# Antibody substitutions against a bacterial plasmid stabilization protein

The target was a bacterial plasmid stabilization protein.

Target sequence: MITANFSSIPFIYIVSVLKSSIKYLSLLLLTDYRIFETDRFQKDLILIAKSGESKLYEKLKAYVYPQLKKHPHFGTNIKKLKNYTPPTWRYRIGSWRFFYEIDEQENIIFMIGAHHRSRAYR

Starting antibody Fv, numbered sequentially along each chain: VH: QVQLVQSGAEVKKPGASVKVSCKASGYNFLSAKIHWVRQAPGQGLEWMGRILPKYDFTKYAPRLQDRVTMTRDTSTSTVYMELSSLRSEDTAVYYCARTDPVLNDGLDVWGQGTTVTVSS VL: DVVMTQSPLSLPVTLGQPASISCKSSQSLLNRYGNTQLNWFQQRPGQSPRRLIYKVSNRASGVPDRFSGSGSGTDFTLKISRVEAEDVGVYYCMQDLQRPYTFGQGTRLEIK

Computed backbone of the complex, before any changes:
């Protein structure tokens, strides 16, 4: 818990904040995001399968989704895109880019698109 | 101006269904969730559920889950709430309300309400 | 379900005097980002609800500064410093921490 006034925090309040922080940390460690694949994303997956990359979706589910469910904002293959409204992130696998939005209130990651790097120039 | 304009009053018999519309204007329809809240005569407010129009993603109050359906038409910026198997207890004013798009929570704009009367 | 309990349910007040409405939740409304998800609404006679206060103490746009919200944990208060005739109506607290979102029973404010 963070308060707006830090200049005069009494000891009893510090103990209360510490207890809250422990509970908050425990909730974070147990709270996973859920993945929702939009209609657009599912159409893009079909195109990926038709391109001969059918194993890419298995990789996405097996390795990427577990990572995103716990830590969707940061990672080696994760980038927050500039100037997107709503805020949008991209996960990179080889030549493929997977885009998602995060609804923090609902604890949901919306997978919204998948594109090959070369399609950005079409 | 941001507005939610609802369809007119309905009178229904028990066992029928009602479908109430909520037309949004003055903002990006896809940027905010739309909630439905009802108020029986002389009673408080009951949250019924919400729809995220962008992804057609719905969540309903468990008490109503088997009778309520929320849909949207993105071409007309309109959300619909349908309540089936109506009972006299469903007599209420039904409101649509928008999630505050800046806060991404709360209910900052409300429709004018739609009176649904269920009587035999 | 989170139970929201308001008191009093009926509040007669003399014009110009303060009013205070209590709302208690059956559990903490603190989310993981440090925000407390407690809202206040006003419903004037014959009208739709209007948002007054969000996240405990923040006045919505266009709400007079005589309205203030406070509280923490499970105990919250809406105050009107000097009641005016236009303040007649029913006041509701609501939690939007977890579904189903739930409202207090309402407090009817009347001018004596």
């Amino acid at each position: 818990m963070i308060t707006a006034n830090f200049s005069s925090i009494p000891f009893i309040y510090i103990v209360s904040v510490l207890k809250s922080s422990i509970k908050y940390l425990s909730l974070l460690l147990l709270t996973d995001y859920r993945i929702f694949e939009t209609d657009r994303f599912q159409k893009d997956l079909i195109l990926i399968a038709k391109s001969g990359e059918s194993k890419l979706y298995e990789k996405l589910k097996a390795y990427v989704y577990p990572q995103l469910k716990k830590h969707p904002h940061f990672g080696t293959n994760i980038k927050k895109l500039k100037n997107y409204t709503p805020p949008t992130w991209r996960y990179r696998i080889g030549s493929w880019r997977f885009f998602y939005e995060i609804d923090e209130q609902e604890n949901i990651i919306f997978m919204i698109g998948a594109h090959h790097r070369s399609r950005a120039y079409r | 101006q941001v507005q939610l304009v609802q369809s007119g009053a309905e009178v229904k018999k028990p066992g029928a269904s009602v479908k109430v519309s909520c037309k949004a204007s003055g903002y990006n329809f896809l940027s905010a969730k739309i909630h439905w809240v009802r108020q029986a005569p002389g009673q408080g407010l009951e949250w019924m559920g919400r729809i995220l129009p962008k992804y057609d993603f719905t969540k309903y109050a468990p008490r109503l889950q088997d009778r309520v359906t929320m849909t949207r038409d993105t071409s007309t910026s309109t959300v619909y709430m349908e309540l089936s198997s109506l009972r006299s207890e469903d007599t209420a004013v039904y409101y649509c309300a928008r999630t505050d798009p800046v806060l991404n929570d709360g209910l900052d704009v409300w429709g004018q309400g739609t009176t649904v009367t269920v009587s035999s | 379900d989170v139970v929201m309990t308001q008191s009093p349910l009926s509040l007669p007040v003399t014009l110009g005097q303060p009013a205070s409405i209590s709302c208690k939740s059956s559990q903490s409304l603190l989310n993981r980002y440090g925000n407390t998800q407690l809202n206040w609404f006003q419903q004037r006679p014959g009208q739709s609800p209007r948002r007054l206060i969000y996240k405990v103490s923040n006045r919505a746009s266009g709400v007079p500064d005589r309205f203030s919200g406070s509280g923490s944990g499970t105990d919250f208060t809406l105050k009107i410093s000097r009641v005016e005739a236009e303040d007649v109506g029913v006041y509701y607290c609501m939690q939007d921490l977890q579904r189903p979102y739930t409202f207090g029973q309402g407090t009817r404010l009347e001018i004596k």

All structures and binding effects described here were inferred by computation, not observed in experiments.

## 1. Heavy position 57

The first mutant changed F to S at heavy position 57, where the ring had rested against target F36, I108 and F110. The result was a large predicted loss. The complex could not be modelled reliably, but serine probably left this hydrophobic patch with less cover than the starting design needed.

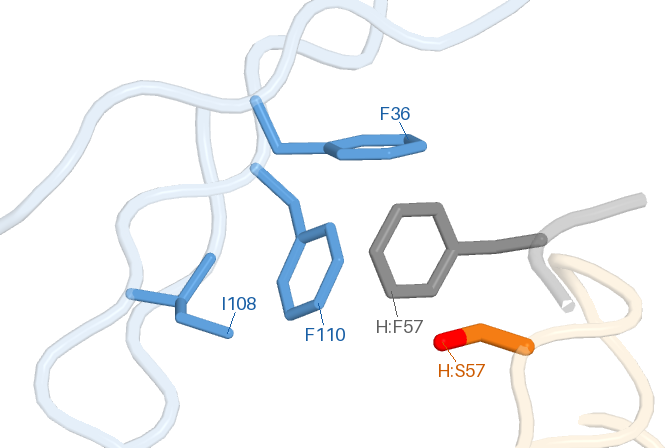
F to S at heavy position 57, with the old side chain gray, the new one orange, and target F36, I108 and F110 blue. In every panel, a dashed line is a polar contact in that particular model; the text counts only contacts that most of the models share.

## 2. Heavy positions 55 and 57

Y to F at heavy position 55 accompanied F to N at heavy position 57. Heavy Y55 had touched target T38, F110 and I112 and hydrogen-bonded to target E101, beside the patch under heavy F57. A large predicted loss followed. No dependable structure emerged, and either the missing hydroxyl or the missing ring could have been responsible.

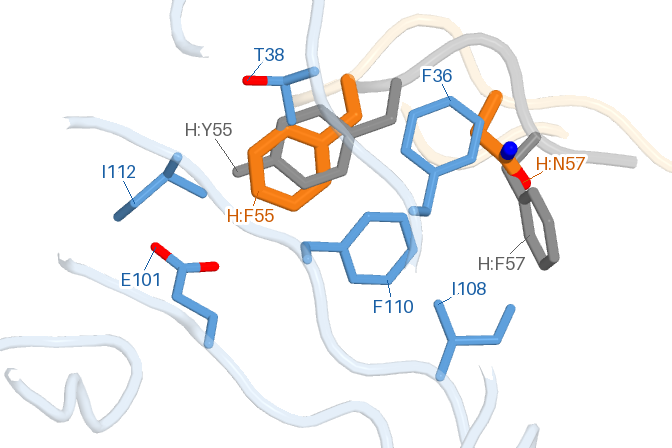
Y to F at heavy position 55 and F to N at heavy position 57, with target F36, E101 and F110.

## 3. Heavy position 33 and light position 33

This mutant combined K to V at heavy position 33 with Y to F at light position 33. The lysine had formed a salt bridge with target D103 and contacted target Q105 and E106, while the tyrosine had packed against and hydrogen-bonded to target E104. Together they gave a predicted loss. The binding geometry was uncertain, but both substitutions removed polar groups that plausibly suited this acidic stretch.

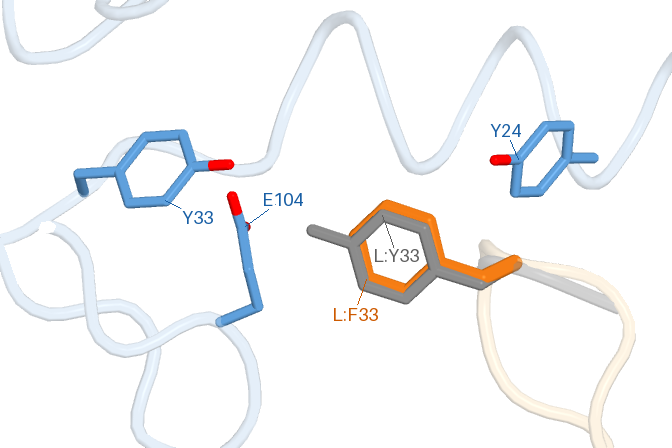
Y to F at light position 33, overlaid on the starting pose with target Y24, Y33 and E104.

## 4. Heavy position 55

Y to L at heavy position 55 replaced the side chain that met target T38, E101, F110 and I112. On its own, this brought a predicted loss. Although the new contacts were unresolved, leucine lacks both the flat ring and the hydroxyl, so packing and hydrogen bonding may both have suffered.

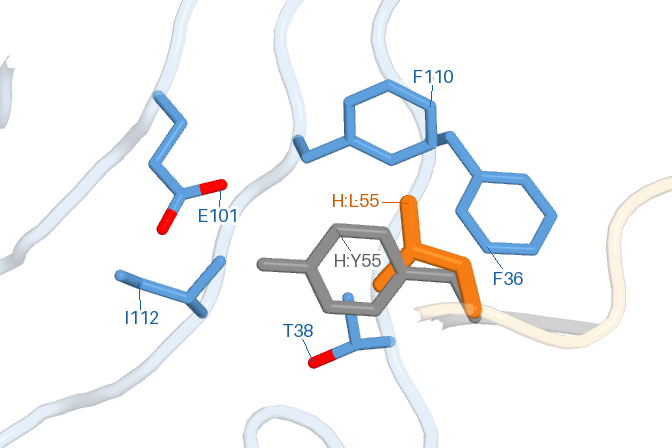
Y to L at heavy position 55, overlaid on the starting pose with target T38, E101, F110 and I112.

## 5. Heavy position 57 and light position 32

F to W at heavy position 57 enlarged the ring over the hydrophobic patch, alongside R to V at light position 32. The arginine had hydrogen-bonded to target Y33 and N107 and paired with the charge of target E104. The mutant showed a predicted loss. With no trustworthy pose, crowding by tryptophan could not be distinguished from the removal of arginine's polar contacts.

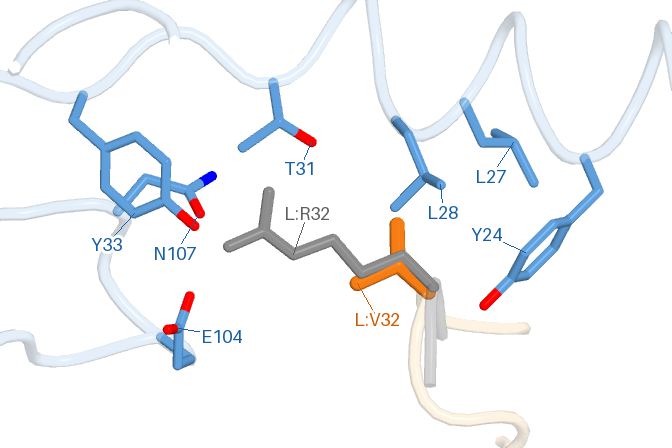
R to V at light position 32, near target T31, Y33, E104 and N107.

## 6. Heavy position 57 and light position 101

F to S at heavy position 57 returned, now with Y to R at light position 101. The phenylalanine had covered the hydrophobic patch, whereas the tyrosine had only grazed target Q105 and E106. There was a predicted loss, milder than with serine alone. Positive charge near the acidic loop may have compensated partly, though the model was too uncertain to show how.

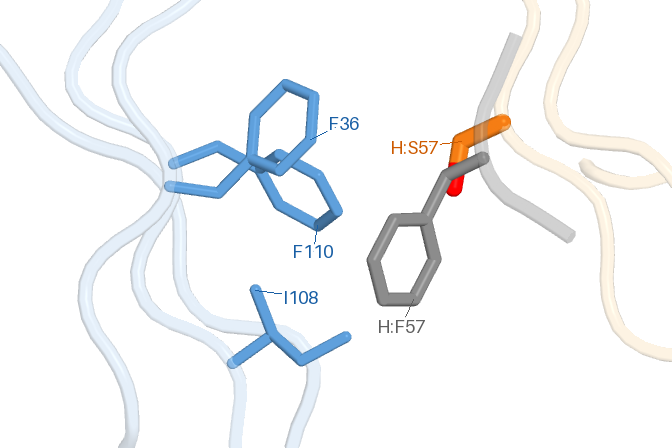
F to S at heavy position 57, beside target F36, I108 and F110.

## 7. Heavy positions 54 and 55

K to F at heavy position 54 came with Y to F at heavy position 55. Both old residues had engaged target E101, by a salt bridge and a hydrogen bond respectively. The predicted loss was large. The antibody could not be placed with confidence, but depriving one carboxylate of two partners was a likely cause.

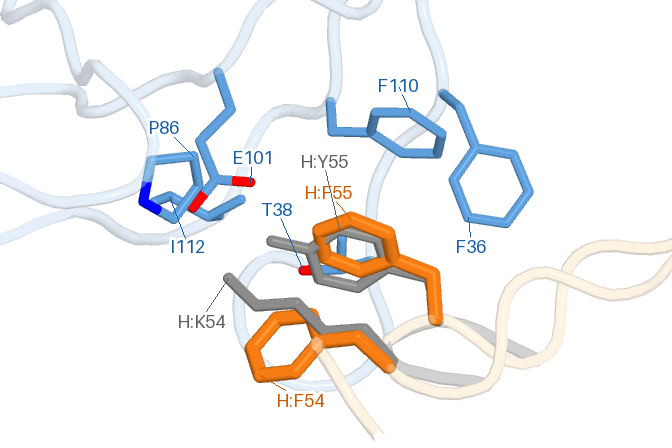
K to F at heavy position 54 and Y to F at heavy position 55, overlaid on the starting pose with target P86, E101 and F110.

## 8. Heavy position 57

F to L at heavy position 57 put a branched side chain where the ring had met target F36, I108 and F110. Predicted binding was essentially unchanged, and the starting design remained the current lead.

Of those three partners, leucine kept only target F110. The pose shifted, adding hydrogen bonds from heavy N104 to target D103, light R32 to the backbone of target T31, and light Y33 to target Y33. These may have offset the reduced packing.

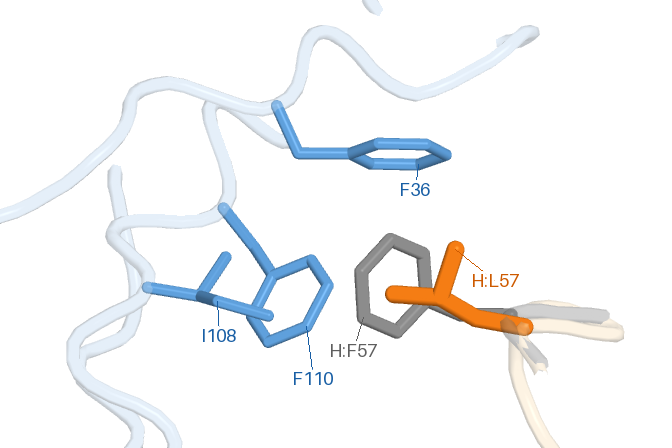
F to L at heavy position 57, with target F36, I108 and F110.

## 9. Light positions 32 and 101

R to S at light position 32 was paired with Y to L at light position 101. The arginine had reached target Y33, E104 and N107, and the tyrosine had brushed target Q105 and E106. Neither a gain nor a loss was predicted.

In a shifted pose, serine lay against target L29 and leucine found no lasting partner. Light R99 no longer sat near target R34, so reduced repulsion may have balanced the missing bonds.

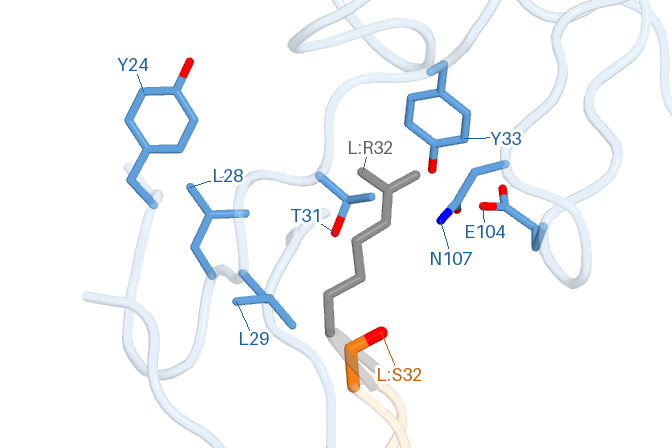
R to S at light position 32, with target L29, Y33, E104 and N107.

## 10. Heavy position 57 and light position 32

F to L at heavy position 57 and R to N at light position 32 altered, respectively, the residue on the hydrophobic patch and the one bonded to target Y33, E104 and N107. The prediction stayed about level, and neither was kept.

The antibody shifted, with leucine touching target F36 and F110 and the new asparagine hydrogen-bonding to target T31. As in mutant 8, heavy N104 and light Y33 gained hydrogen bonds, perhaps compensating for those given up.

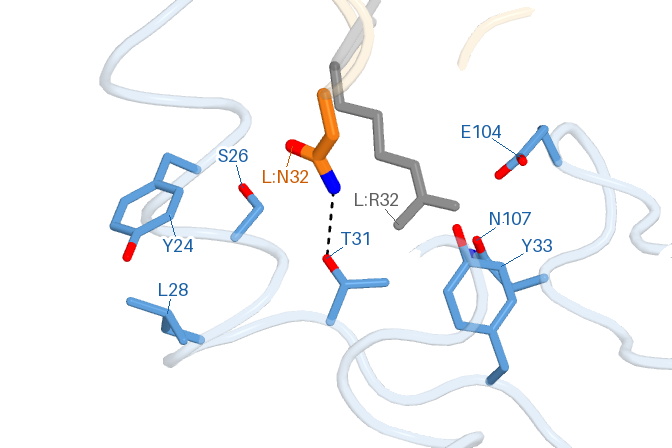
R to N at light position 32, among target T31, Y33, E104 and N107.

## 11. Heavy position 57 and light position 33

F to L at heavy position 57, over the hydrophobic patch, was joined by Y to K at light position 33, where tyrosine had hydrogen-bonded to target E104. The pair produced a predicted gain and became the current lead.

Leucine contacted target F36 and F110, and lysine lay against target E104, which lost its salt bridge to light R32. The hydrogen bonds from heavy N104 and light R32 seen in mutant 8 reappeared. Because leucine alone had been neutral, lysine seemed to make the difference in this pairing. Its charge probably suited the acidic loop, although it formed no modelled salt bridge.

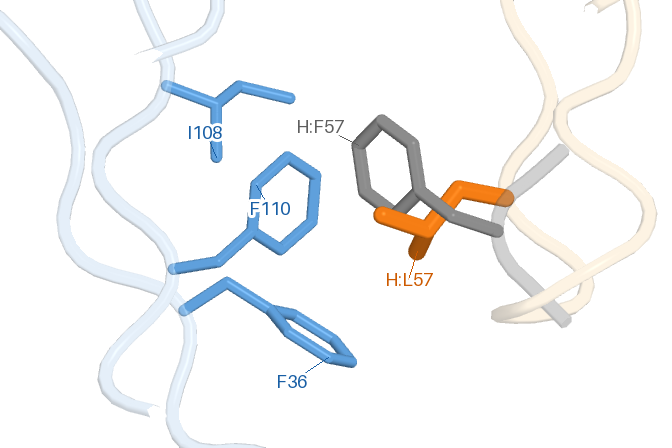
F to L at heavy position 57, facing target F36, I108 and F110.

## 12. Heavy position 104 and light position 32

The current lead next received N to D at heavy position 104 and R to S at light position 32. The asparagine had hydrogen-bonded to target D103, and the arginine to target T31, Y33 and N107. A predicted loss resulted.

Aspartate placed a negative charge beside target D103, while serine only skimmed target L27, L30 and T31. Repulsion and missing bonds probably outweighed new hydrogen bonds from light K33.

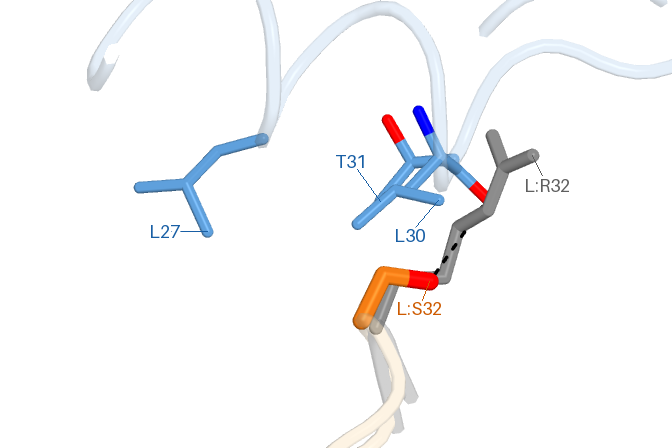
R to S at light position 32, with the earlier antibody overlaid on the new pose near target L27, L30 and T31.

## 13. Heavy positions 55 and 104

Y to F at heavy position 55 was combined with N to D at heavy position 104. In the current lead, the tyrosine had packed against target F36, T38 and F110, and the asparagine had bonded to target D103. This mutant registered a predicted loss.

Phenylalanine still packed, against target T38, F110 and I112, but aspartate again faced target D103. Repulsion was a suspect shared with mutant 12, though neither mutant isolated it.

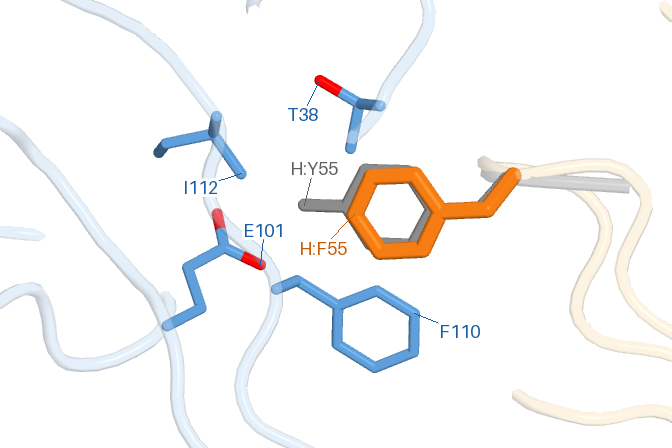
Y to F at heavy position 55, with the earlier antibody overlaid on the new pose near target T38, E101, F110 and I112.

## 14. Light position 32

R to I at light position 32 replaced the hydrogen-bond donor to target Y33, N107 and the T31 backbone. The single substitution led to a predicted loss. Isoleucine settled against target L27 and T31, but nonpolar contact apparently could not replace arginine's bonds in this background.

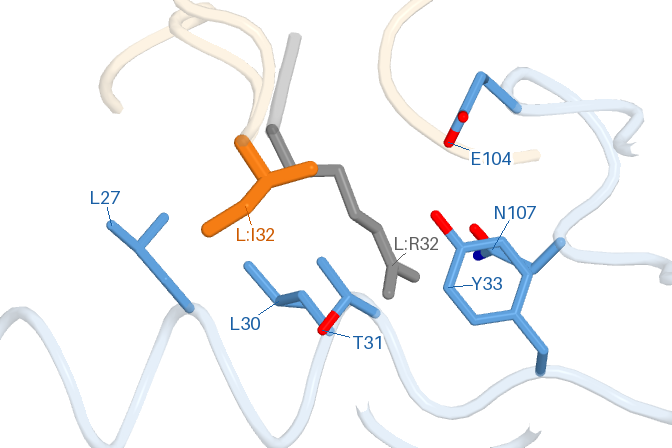
R to I at light position 32, with target L27, T31, Y33 and N107.

## 15. Heavy position 57

L to S at heavy position 57 shortened the side chain touching target F36 and F110. A predicted gain made this mutant the current lead.

Serine retained both partners, heavy Y55 traded target F36 for I112, and hydrogen bonds to target D103 and N107 disappeared. These contacts did not explain the gain. Since serine had caused a large predicted loss in mutant 1, its effect apparently depended on light K33, the only sequence difference between the two mutants.

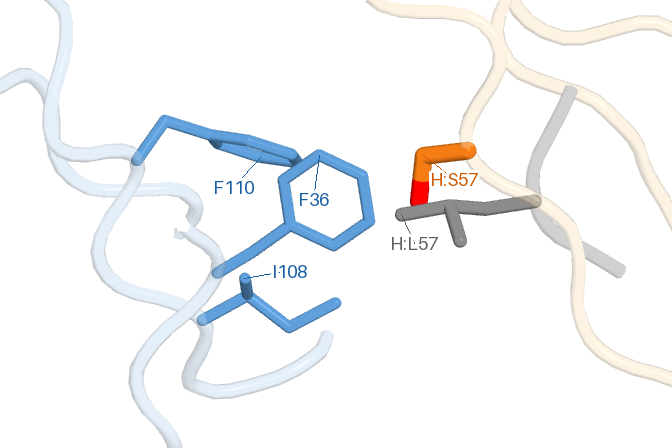
L to S at heavy position 57, beside target F36, I108 and F110.

## 16. Heavy position 104 and light position 99

N to K at heavy position 104 came with R to L at light position 99. The asparagine by then had only slight contact with target D103 and Q105. The arginine had formed a salt bridge with target E106 but also sat near the positive target R34. The outcome was a predicted gain, and both substitutions were kept.

Leucine packed against target E106, while lysine scarcely reached target Q105. Relief of repulsion from target R34 may have helped, as may lysine's charge near the acidic loop, but their shares could not be separated.

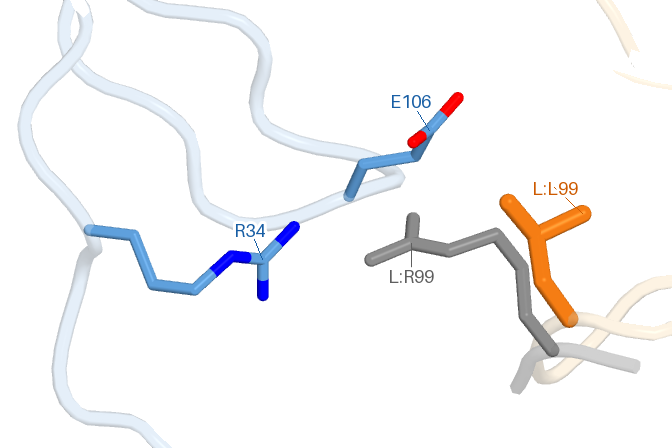
R to L at light position 99, with target R34 and E106.

## What the predictions favored

Mutant 16 was the best overall, carrying heavy S57 and K104 with light K33 and L99. It showed a large predicted gain over the start, and its interface was modelled with moderate confidence.

Final sequence: VH: QVQLVQSGAEVKKPGASVKVSCKASGYNFLSAKIHWVRQAPGQGLEWMGRILPKYDSTKYAPRLQDRVTMTRDTSTSTVYMELSSLRSEDTAVYYCARTDPVLKDGLDVWGQGTTVTVSS VL: DVVMTQSPLSLPVTLGQPASISCKSSQSLLNRKGNTQLNWFQQRPGQSPRRLIYKVSNRASGVPDRFSGSGSGTDFTLKISRVEAEDVGVYYCMQDLQLPYTFGQGTRLEIK

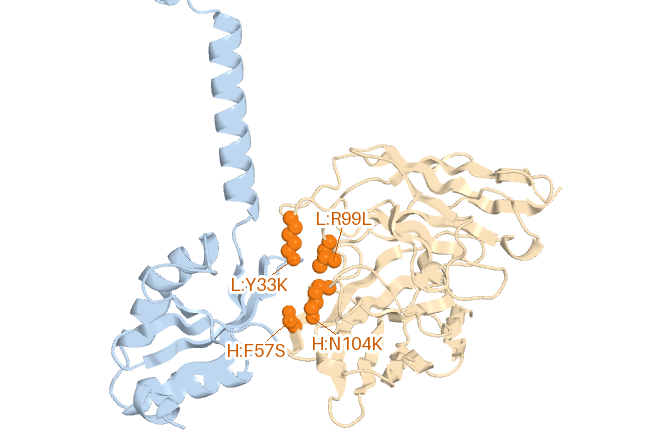
The final complex, with the target pale blue, the antibody pale orange, and side chains differing from the start as orange spheres.

The predictions favored positive charges and hydrogen-bond donors along the target's acidic stretch. Heavy K54 paired with target E101, heavy K33 with target D103 and E106, and heavy R50 with target E106, while light K33 lay against target E104. At light position 32, arginine bonded to target T31 and Y33 and was preferred to isoleucine, although smaller polar residues were tolerated in some combinations.

Around target F110, the favored design kept hydrophobic heavy L52 and aromatic heavy Y55, whose hydroxyl also reached target E101. Heavy position 57 depended on context, accepting phenylalanine or leucine at first and preferring serine once light K33 was present.

The predictions argued against replacing heavy Y55. On the less direct evidence of paired substitutions, they also disfavored stripping polar partners from the target's carboxylates or placing like charges together: heavy position 104 was better without an acid beside target D103, and light position 99 with a neutral side chain near target R34.